Minibinder designs against a Clostridia plasmid stabilization system protein

The target, a plasmid stabilization system protein from Clostridia: MQYRLRVTREASEDVTGLAGYIARKFANIDAALNFLDKYDKEVQRLTNFPFGYRGVSFEYRGYEIRIKSFGTYNVFFTVDIAEKQVFVLRVLKDRQDWKTILGSQDEYHFE

The starting binder, 72 residues long: LPLSELLDGEDLMAMFAAVMRRFRRLIANGTIPATGTPDDDDDDDAAQRAFGDLFADLLEAVRDEYFRRAAQ

This is the structural model for those sequences.
């Protein structure tokens, strides 16, 4: 059963920030393109079996936040079983302080 | 308030894909210099940085337009 993928503004800002950082700072547009392609493939795979990924001891509005890693990046998401949706909340580098970020974030926006 | 009413993610990746296809063409036709060229010409680095800025600005503009339309 396939879930509908939903992405927050915050996650979209994370993704464009990461891709932009690679393209600008490392002068490597090809690497930025590869990052976006991999990201797209990994989040589409979430819709097939989102409960196959562990929780990280944080919640958003009563939903357990789960983590899926790819390369040096982590996708943080929640699952709405009733509406059969996966919400991507944040996309962060492996070494970012995601515990502080997730612990201090109390709203996510759709714009 | 259900989360589902606030979000629609699939159209954004299609818009990103359009930007990505254009930039892949620019790399393939040589307009954007290949990364790690054997010549250490500073002009190649400057071109990569300029196209990198354009790429990043386009992704941000696409993201902002997507969420602007979704809010209507």
């Amino acid at each position: 059963m396939q879930y509908r993928l939903r992405v927050t503004r915050e996650a979209s800002e994370d993704v464009t920030g990461l891709a932009g950082y690679i393209a600008r700072k490392f002068a490597n547009i090809d690497a930025a393109l590869n990052f976006l392609d991999k990201y797209d493939k990994e989040v589409q795979r979430l819709t097939n079996f989102p409960f196959g990924y562990r929780g990280v001891s944080f919640e958003y509005r009563g939903y357990e936040i789960r983590i899926k890693s790819f390369g040096t990046y982590n996708v943080f998401f929640t699952v709405d079983i009733a509406e059969k949706q996966v919400f991507v909340l944040r996309v962060l580098k492996d070494r970012q302080d995601w515990k502080t970020i997730l612990g201090s974030q109390d709203e996510y926006h759709f714009e | 308030l259900p989360l589902s009413e606030l979000l629609d993610g699939e159209d954004l990746m299609a818009m990103f894909a359009a930007v990505m296809r254009r930039f892949r063409r620019l790399i393939a036709n040589g307009t954007i210099p290949a990364t790690g060229t054997p010549d250490d010409d500073d002009d190649d680095d400057a071109a990569q940085r300029a196209f990198g800025d354009l790429f990043a600005d386009l992704l941000e503009a696409v993201r902002d337009e997507y969420f602007r339309r979704a809010a209507q």

The site is mostly helical. One stretch of the target runs from Arg9 past Thr16 to Arg24. Another presents the hydrophobic Ile29, Leu33 and Leu36, followed by the acidic Asp37 and Asp40. The binder's second helix lies mainly against the latter stretch, while its third helix follows the former and reaches the target's C-terminal Glu111. Both chains have an Arg24.

All structures and effects on binding described here are computed predictions, not measurements. Each design is compared with its parent, the best design up to that point.

1. Asp11Gly with Arg22Leu is predicted to be harmless, and the parent stays. Binder position 11 is in a loop and position 22 is in the second helix. Neither engages the target consistently before or after mutation, which probably explains why their charges can go.

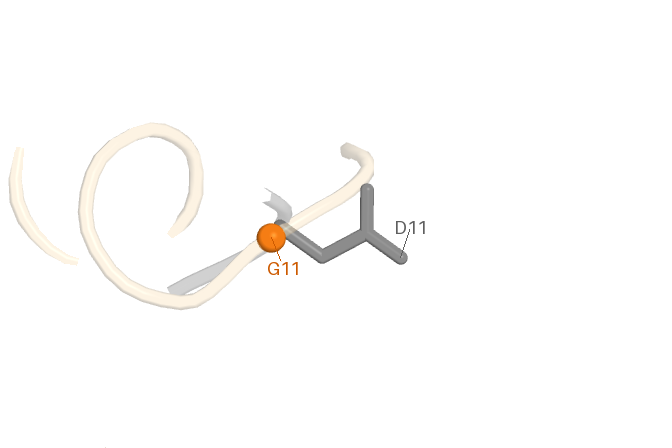
Asp11Gly, with no target residue near enough to draw; close-ups show the old side chain in gray, the new one in orange and target residues in blue. Only one of the repeated predictions is pictured each time, with dashes for its possible hydrogen bonds; the text goes by what most predictions agree on, which may be fewer bonds.

2. The design carrying Glu5Ile, Met20Tyr and Arg24Phe ranks far worse and is dropped. In the parent's second helix, Met20 rests against target Leu33, Leu36 and Asp37, and binder Arg24 also meets that Leu33. Glu5, in the first helix, has no lasting contact. The variant cannot be placed reliably on the target, so crowding by the neighboring aromatic rings is only a possible explanation.

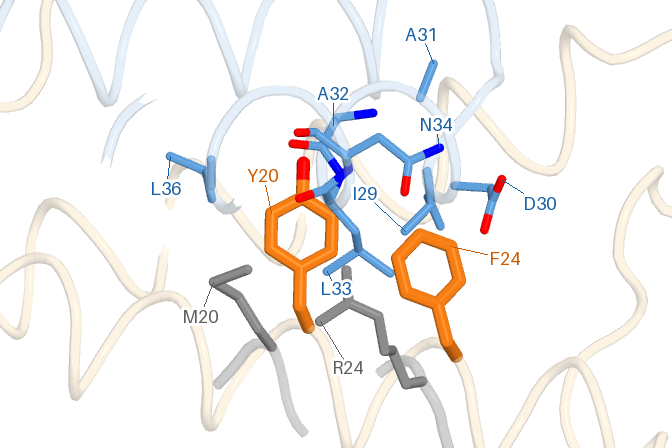
Met20Tyr and Arg24Phe overlaid on the parent's pose, near target Ile29, Leu33, Asn34 and Leu36.

3. With Met20Arg and Asp45Ala, predicted affinity rises, and this design becomes the parent. Binder Arg20 keeps methionine's contacts with target Leu33, Leu36 and Asp37 and adds salt bridges to Asp37 and Asp40. Arginine seems suited to this spot because its aliphatic stem can cover the leucines while its charged tip reaches the acids. Position 45, in the binder's third helix, stays off the interface, though its contribution is not tested separately.

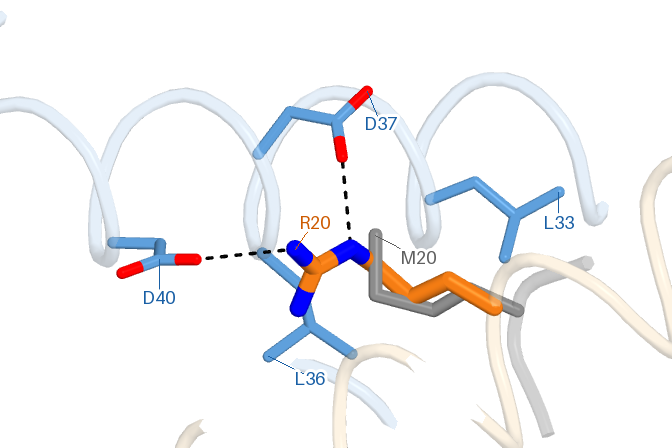
Met20Arg beside target Leu33, Leu36, Asp37 and Asp40.

4. Ala34Gly and Ala70Glu leave the ranking about where it is, and neither is kept. Binder loop position 34 has no regular partner in either form. Near the end of the third helix, Glu70 lies against target Glu111 as alanine does, with no evident cost from pairing like charges.

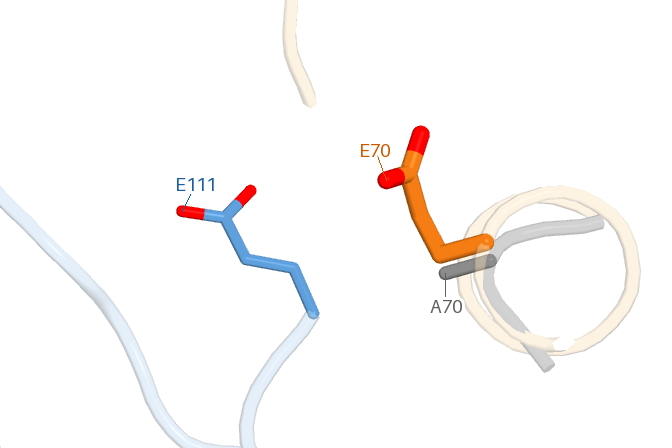
Ala70Glu next to target Glu111.

5. Together, Asp53Glu and Tyr66Lys are predicted to be harmful and are discarded. In the binder's third helix, Glu53 preserves the salt bridge to target Arg24, and Lys66 adds one to target Glu111, which the tyrosine simply leans on. Binder Phe67 loses contact with target Ser12, but the contacts do not clearly explain the decline.

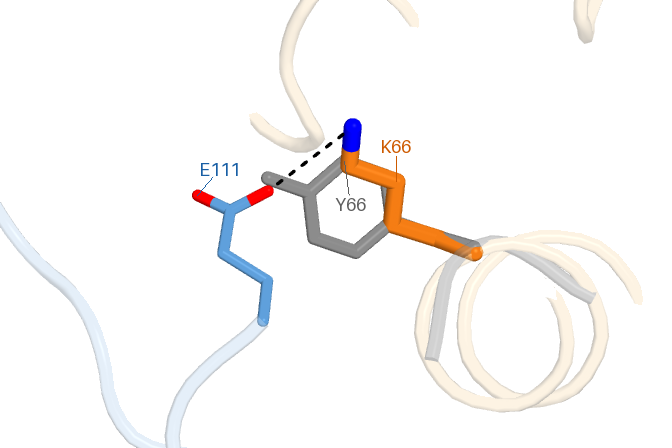
Tyr66Lys next to target Glu111.

6. Predicted affinity falls sharply with Arg24Val and Tyr66Met, so the parent stands. There, binder Arg24 touches target Leu33, hydrogen-bonds to Asn34 and forms a salt bridge with Asp37, while binder Tyr66 meets target Glu111. The variant adopts a different pose in which neither new residue holds a contact. Valine is short and cannot supply arginine's polar bonds, a plausible cause, although Tyr66Met may contribute.

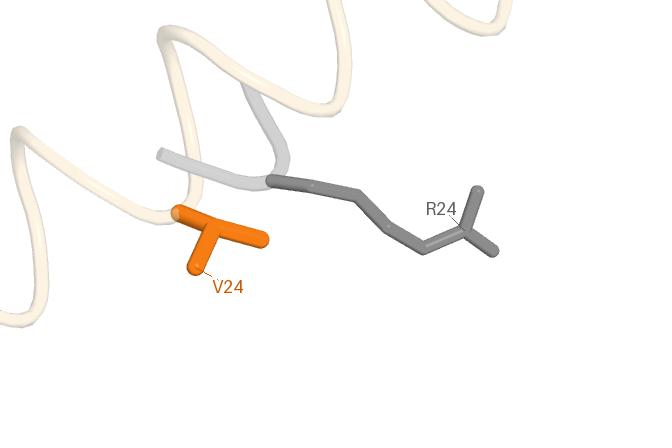
Arg24Val with the parent overlaid on the variant's pose and no target residue near enough to draw.

7. The combination of Asp8Glu, Gly52Ala and Ala70Glu ranks about level with the parent and is not adopted. In the binder's third helix, Gly52 only grazes the target, whereas alanine's methyl group settles against target Ala23 and Arg24. Binder Gln48, however, loses its hydrogen bond to the backbone of target Ile29. Binder loop residue 8 remains unengaged, and residue 70 still meets target Glu111.

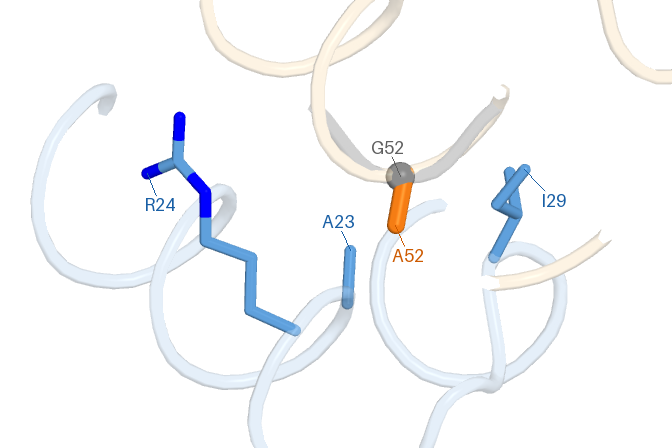
Gly52Ala among target Ala23, Arg24 and Ile29.

8. Gly36Pro, Arg49Gln and Gly52Ala give a design about as likely to bind, by the model, and the parent is retained. Where the glycines hardly reach the target, loop residue Pro36 meets target Ala27 and Asn28, and Ala52 meets target Ala23. Binder position 49, previously free, hydrogen-bonds to the backbone of target Arg24. Binder Gln48 lets go of target Ala27 and Ile29, which may offset these gains.

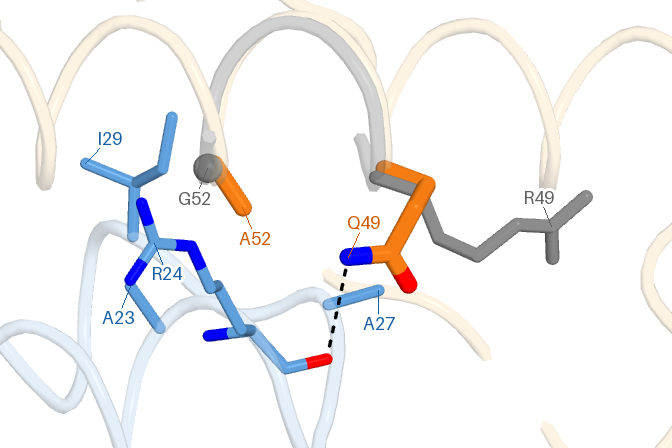
Gly52Ala and Arg49Gln with target Ala23, Arg24, Ala27 and Ile29.

9. A design with Met13Glu, Arg20Met and Gln48Leu is expected to be a much weaker binder and is set aside. The pose changes, and the mutated positions lose their target partners: Tyr39 and Asp40 for residue 13, the leucines and aspartates for residue 20, and Ala27 and Ile29 for residue 48. Putting glutamate near target Asp40 while removing the neighboring positive charge may cause repulsion, but the effects cannot be separated.

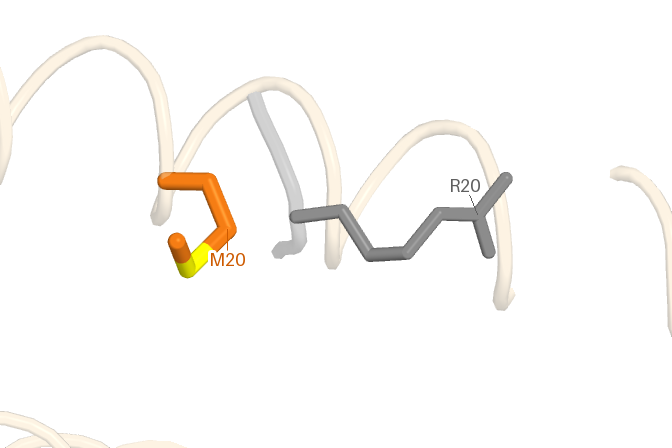
Arg20Met with the parent overlaid on the variant's pose and no target residue within drawing range.

10. Phe16Leu with Phe23Ile ranks far worse and is not carried forward. Both lie in the binder's second helix. Leu16 only brushes target Thr16, against which the phenylalanine sits, while Ile23 keeps the contact with target Leu33. Binder Met13 shifts from target Tyr39 to Leu5 and Val43, and binder Ile32 leaves target Ile29. The smaller side chains may lack the bulk to seat this helix as the rings do.

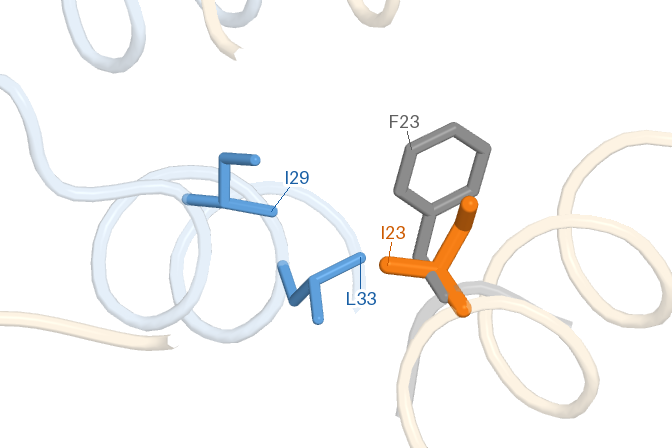
Phe23Ile beside target Ile29 and Leu33.

11. Predicted affinity holds about steady with Arg24Tyr and Asp57Tyr, and the parent is unchanged. Binder Tyr24 still covers target Leu33 and replaces the salt bridge to Asp37 with a hydrogen bond. Phenylalanine and valine cannot do this, which suggests that reach and a polar tip matter more here than charge. In the third helix, position 57 gives up its salt bridge to target Arg24 at no apparent net cost.

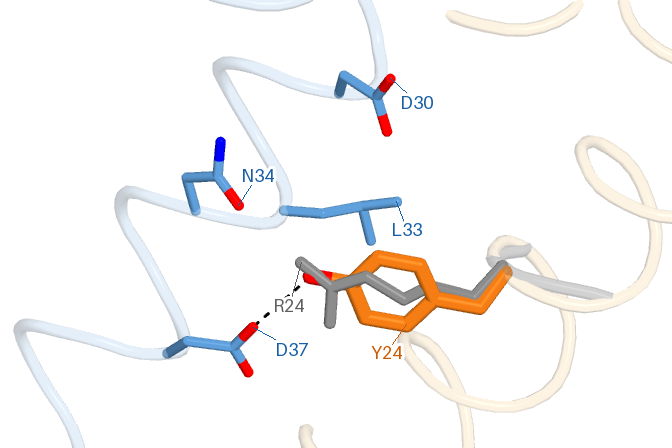
Arg24Tyr with target Asp30, Leu33, Asn34 and Asp37.

12. Leu12Ile, Arg63Asn and Phe67Asn make the design less likely to bind, by the model, and are dropped. Binder Ile12 sits closer to target Val7 and Ser12, and both third-helix asparagines hydrogen-bond to that serine. However, position 63 loses target Glu13 and its hydrogen bond to Thr16, and position 67 loses target Thr8, Phe110 and Glu111. Binder Asp64 also parts from target Arg9. Short polar side chains probably cannot make up for the surface the larger ones cover.

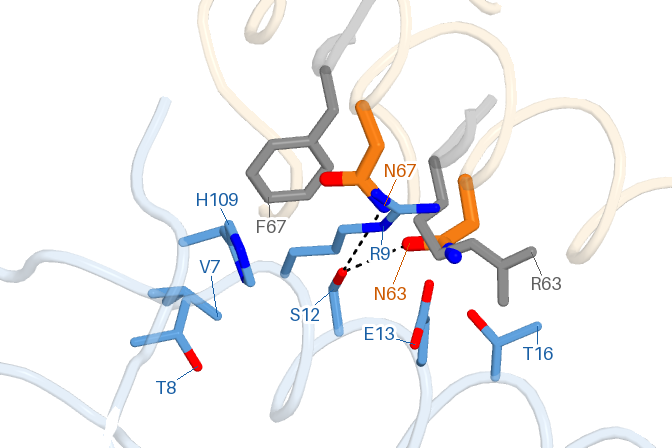
Phe67Asn and Arg63Asn near target Thr8, Arg9, Ser12, Glu13 and Thr16.

13. Arg20Ile, Phe55Tyr and Asp64Met are predicted to be very harmful together, and the parent stays. No dependable pose emerges, so only the old contacts offer clues. Isoleucine cannot form salt bridges with target Asp37 and Asp40, nor methionine with target Arg9. Binder Phe55, in the third helix, sits among target Ala23, Ala32 and Leu33, where a hydroxyl could be costly to bury. Any of these might contribute.

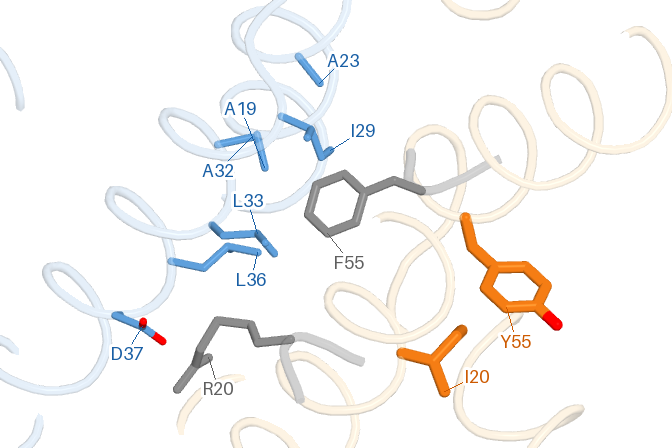
Phe55Tyr and Arg20Ile with target Ala23, Ala32, Leu33, Leu36 and Asp37.

14. Gly36Ala with Gln48Leu is predicted to be harmless but does not replace the parent. Binder residue 36 loses its faint contact with target Ala27. Leu48, in the third helix, only skims target Ala27 and Ile29 and cannot make glutamine's hydrogen bond to the Ile29 backbone, so that bond appears dispensable.

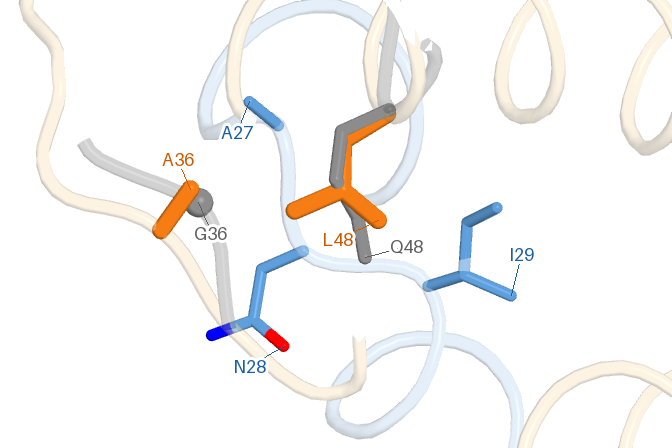
Gln48Leu and Gly36Ala near target Ala27, Asn28 and Ile29.

15. With Ala18Glu, Arg20Gln and Gln48Leu, predicted affinity falls and the design is discarded. Binder Gln20 stays against target Leu33 and Leu36 and hydrogen-bonds to the Leu33 backbone, but the salt bridges to Asp37 and Asp40 disappear. Binder Arg24 also loses its bonds to target Asn34 and Asp37. Since binder residue 18 stays off the interface and Leu48 is tolerated in design 14, losing Arg20 is the likeliest cause, though it is not isolated.

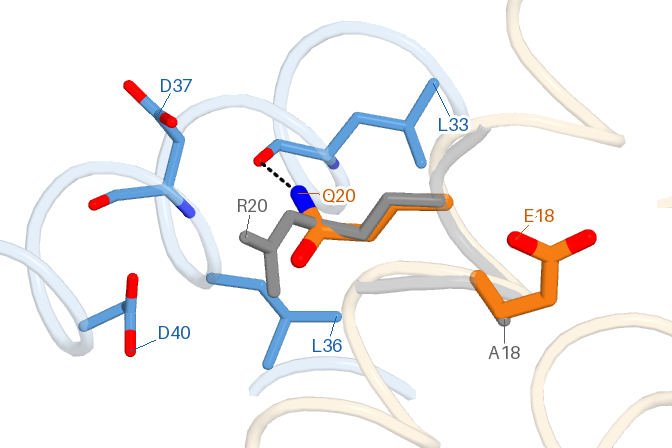
Arg20Gln and Ala18Glu with target Leu33, Leu36, Asp37 and Asp40.

16. A design with Gln48Leu, Gly52Ala and Phe67Trp is expected to be a stronger binder and becomes the parent. Binder Trp67 keeps phenylalanine's contacts with target Thr8, Arg9, Phe110 and Glu111, reaches His109 and hydrogen-bonds to Ser12. Binder Ala52 meets target Ala23, Leu48 makes only glancing contact, and Asp64 loses its salt bridge to target Arg9. The indole's larger surface and hydrogen-bond donor are a plausible explanation, as the other mutations each appear in neutral designs, but the gain is shown only for the three together.

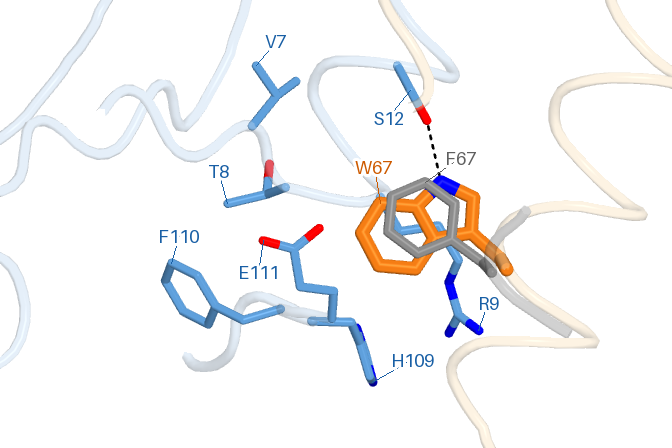
Phe67Trp among target Thr8, Arg9, Ser12, His109, Phe110 and Glu111.

17. The combination of Phe16Leu, Arg20Met and Ala52Gly ranks far worse than the new parent and is dropped. The pose shifts, separating binder residue 16 from target Thr16, residue 20 from the target's leucines and aspartates, and residue 52 from target Ala23. Met20 and Gly52 are both in the starting binder, and Leu16 also appears in design 10, so the lost ring may compound the lost salt bridges.

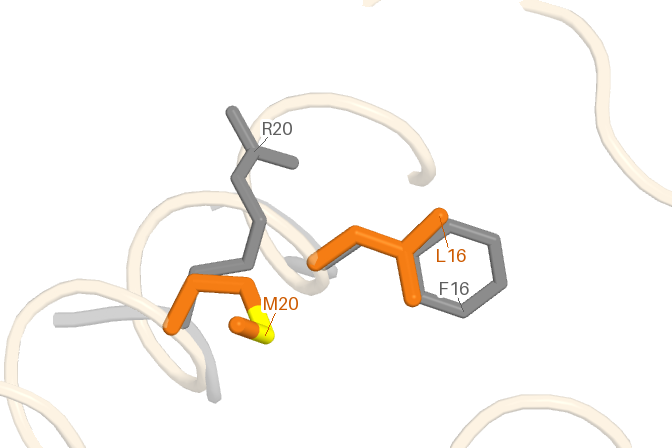
Arg20Met and Phe16Leu with the parent overlaid on the variant's pose and no target residue near enough to draw.

Design 16 is the best overall. It carries Met20Arg, Asp45Ala, Gln48Leu, Gly52Ala and Phe67Trp, ranks better than the start, and has a confidently predicted interface.

Its sequence: LPLSELLDGEDLMAMFAAVRRRFRRLIANGTIPATGTPDDDDDDAAALRAFADLFADLLEAVRDEYWRRAAQ

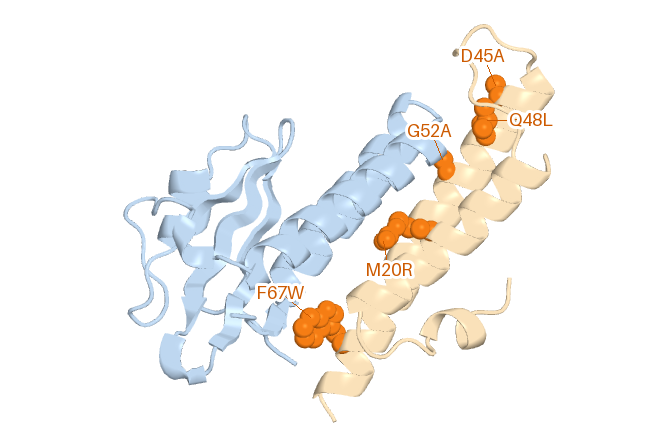
The final complex, with the target in pale blue, the binder in pale orange and side chains that differ from the start as orange spheres.

On the binder's second helix, the predictions favor long side chains that cross the target's leucines and end in a group able to bond with its aspartates. Arginine is preferred at position 20, and arginine or tyrosine serves at 24. They also favor keeping Met13 against target Tyr39, Phe16 against target Thr16, and Phe23 against target Ile29 and Leu33.

On the third helix, they favor Phe55 in the nonpolar patch around target Ala23 and Ala32, Arg63 along target Ser12, Glu13 and Thr16, and a large aromatic at 67, with tryptophan in the best design, between target Arg9 and the C-terminal tail. Binder Tyr66 is worth keeping beside target Glu111, and alanine fits at 52. Binder Leu59 spans target Thr16 and Leu36 but is untested, while positions 36, 48, 57 and 70 tolerate the changes tried.

Because the mutations come in groups, these preferences are inferences. The predictions argue against shrinking the binder's interface aromatics, removing the charge at 20, putting a wholly nonpolar residue at 24, placing an acid near target Asp40, or trading broad packing for hydrogen bonds from short side chains.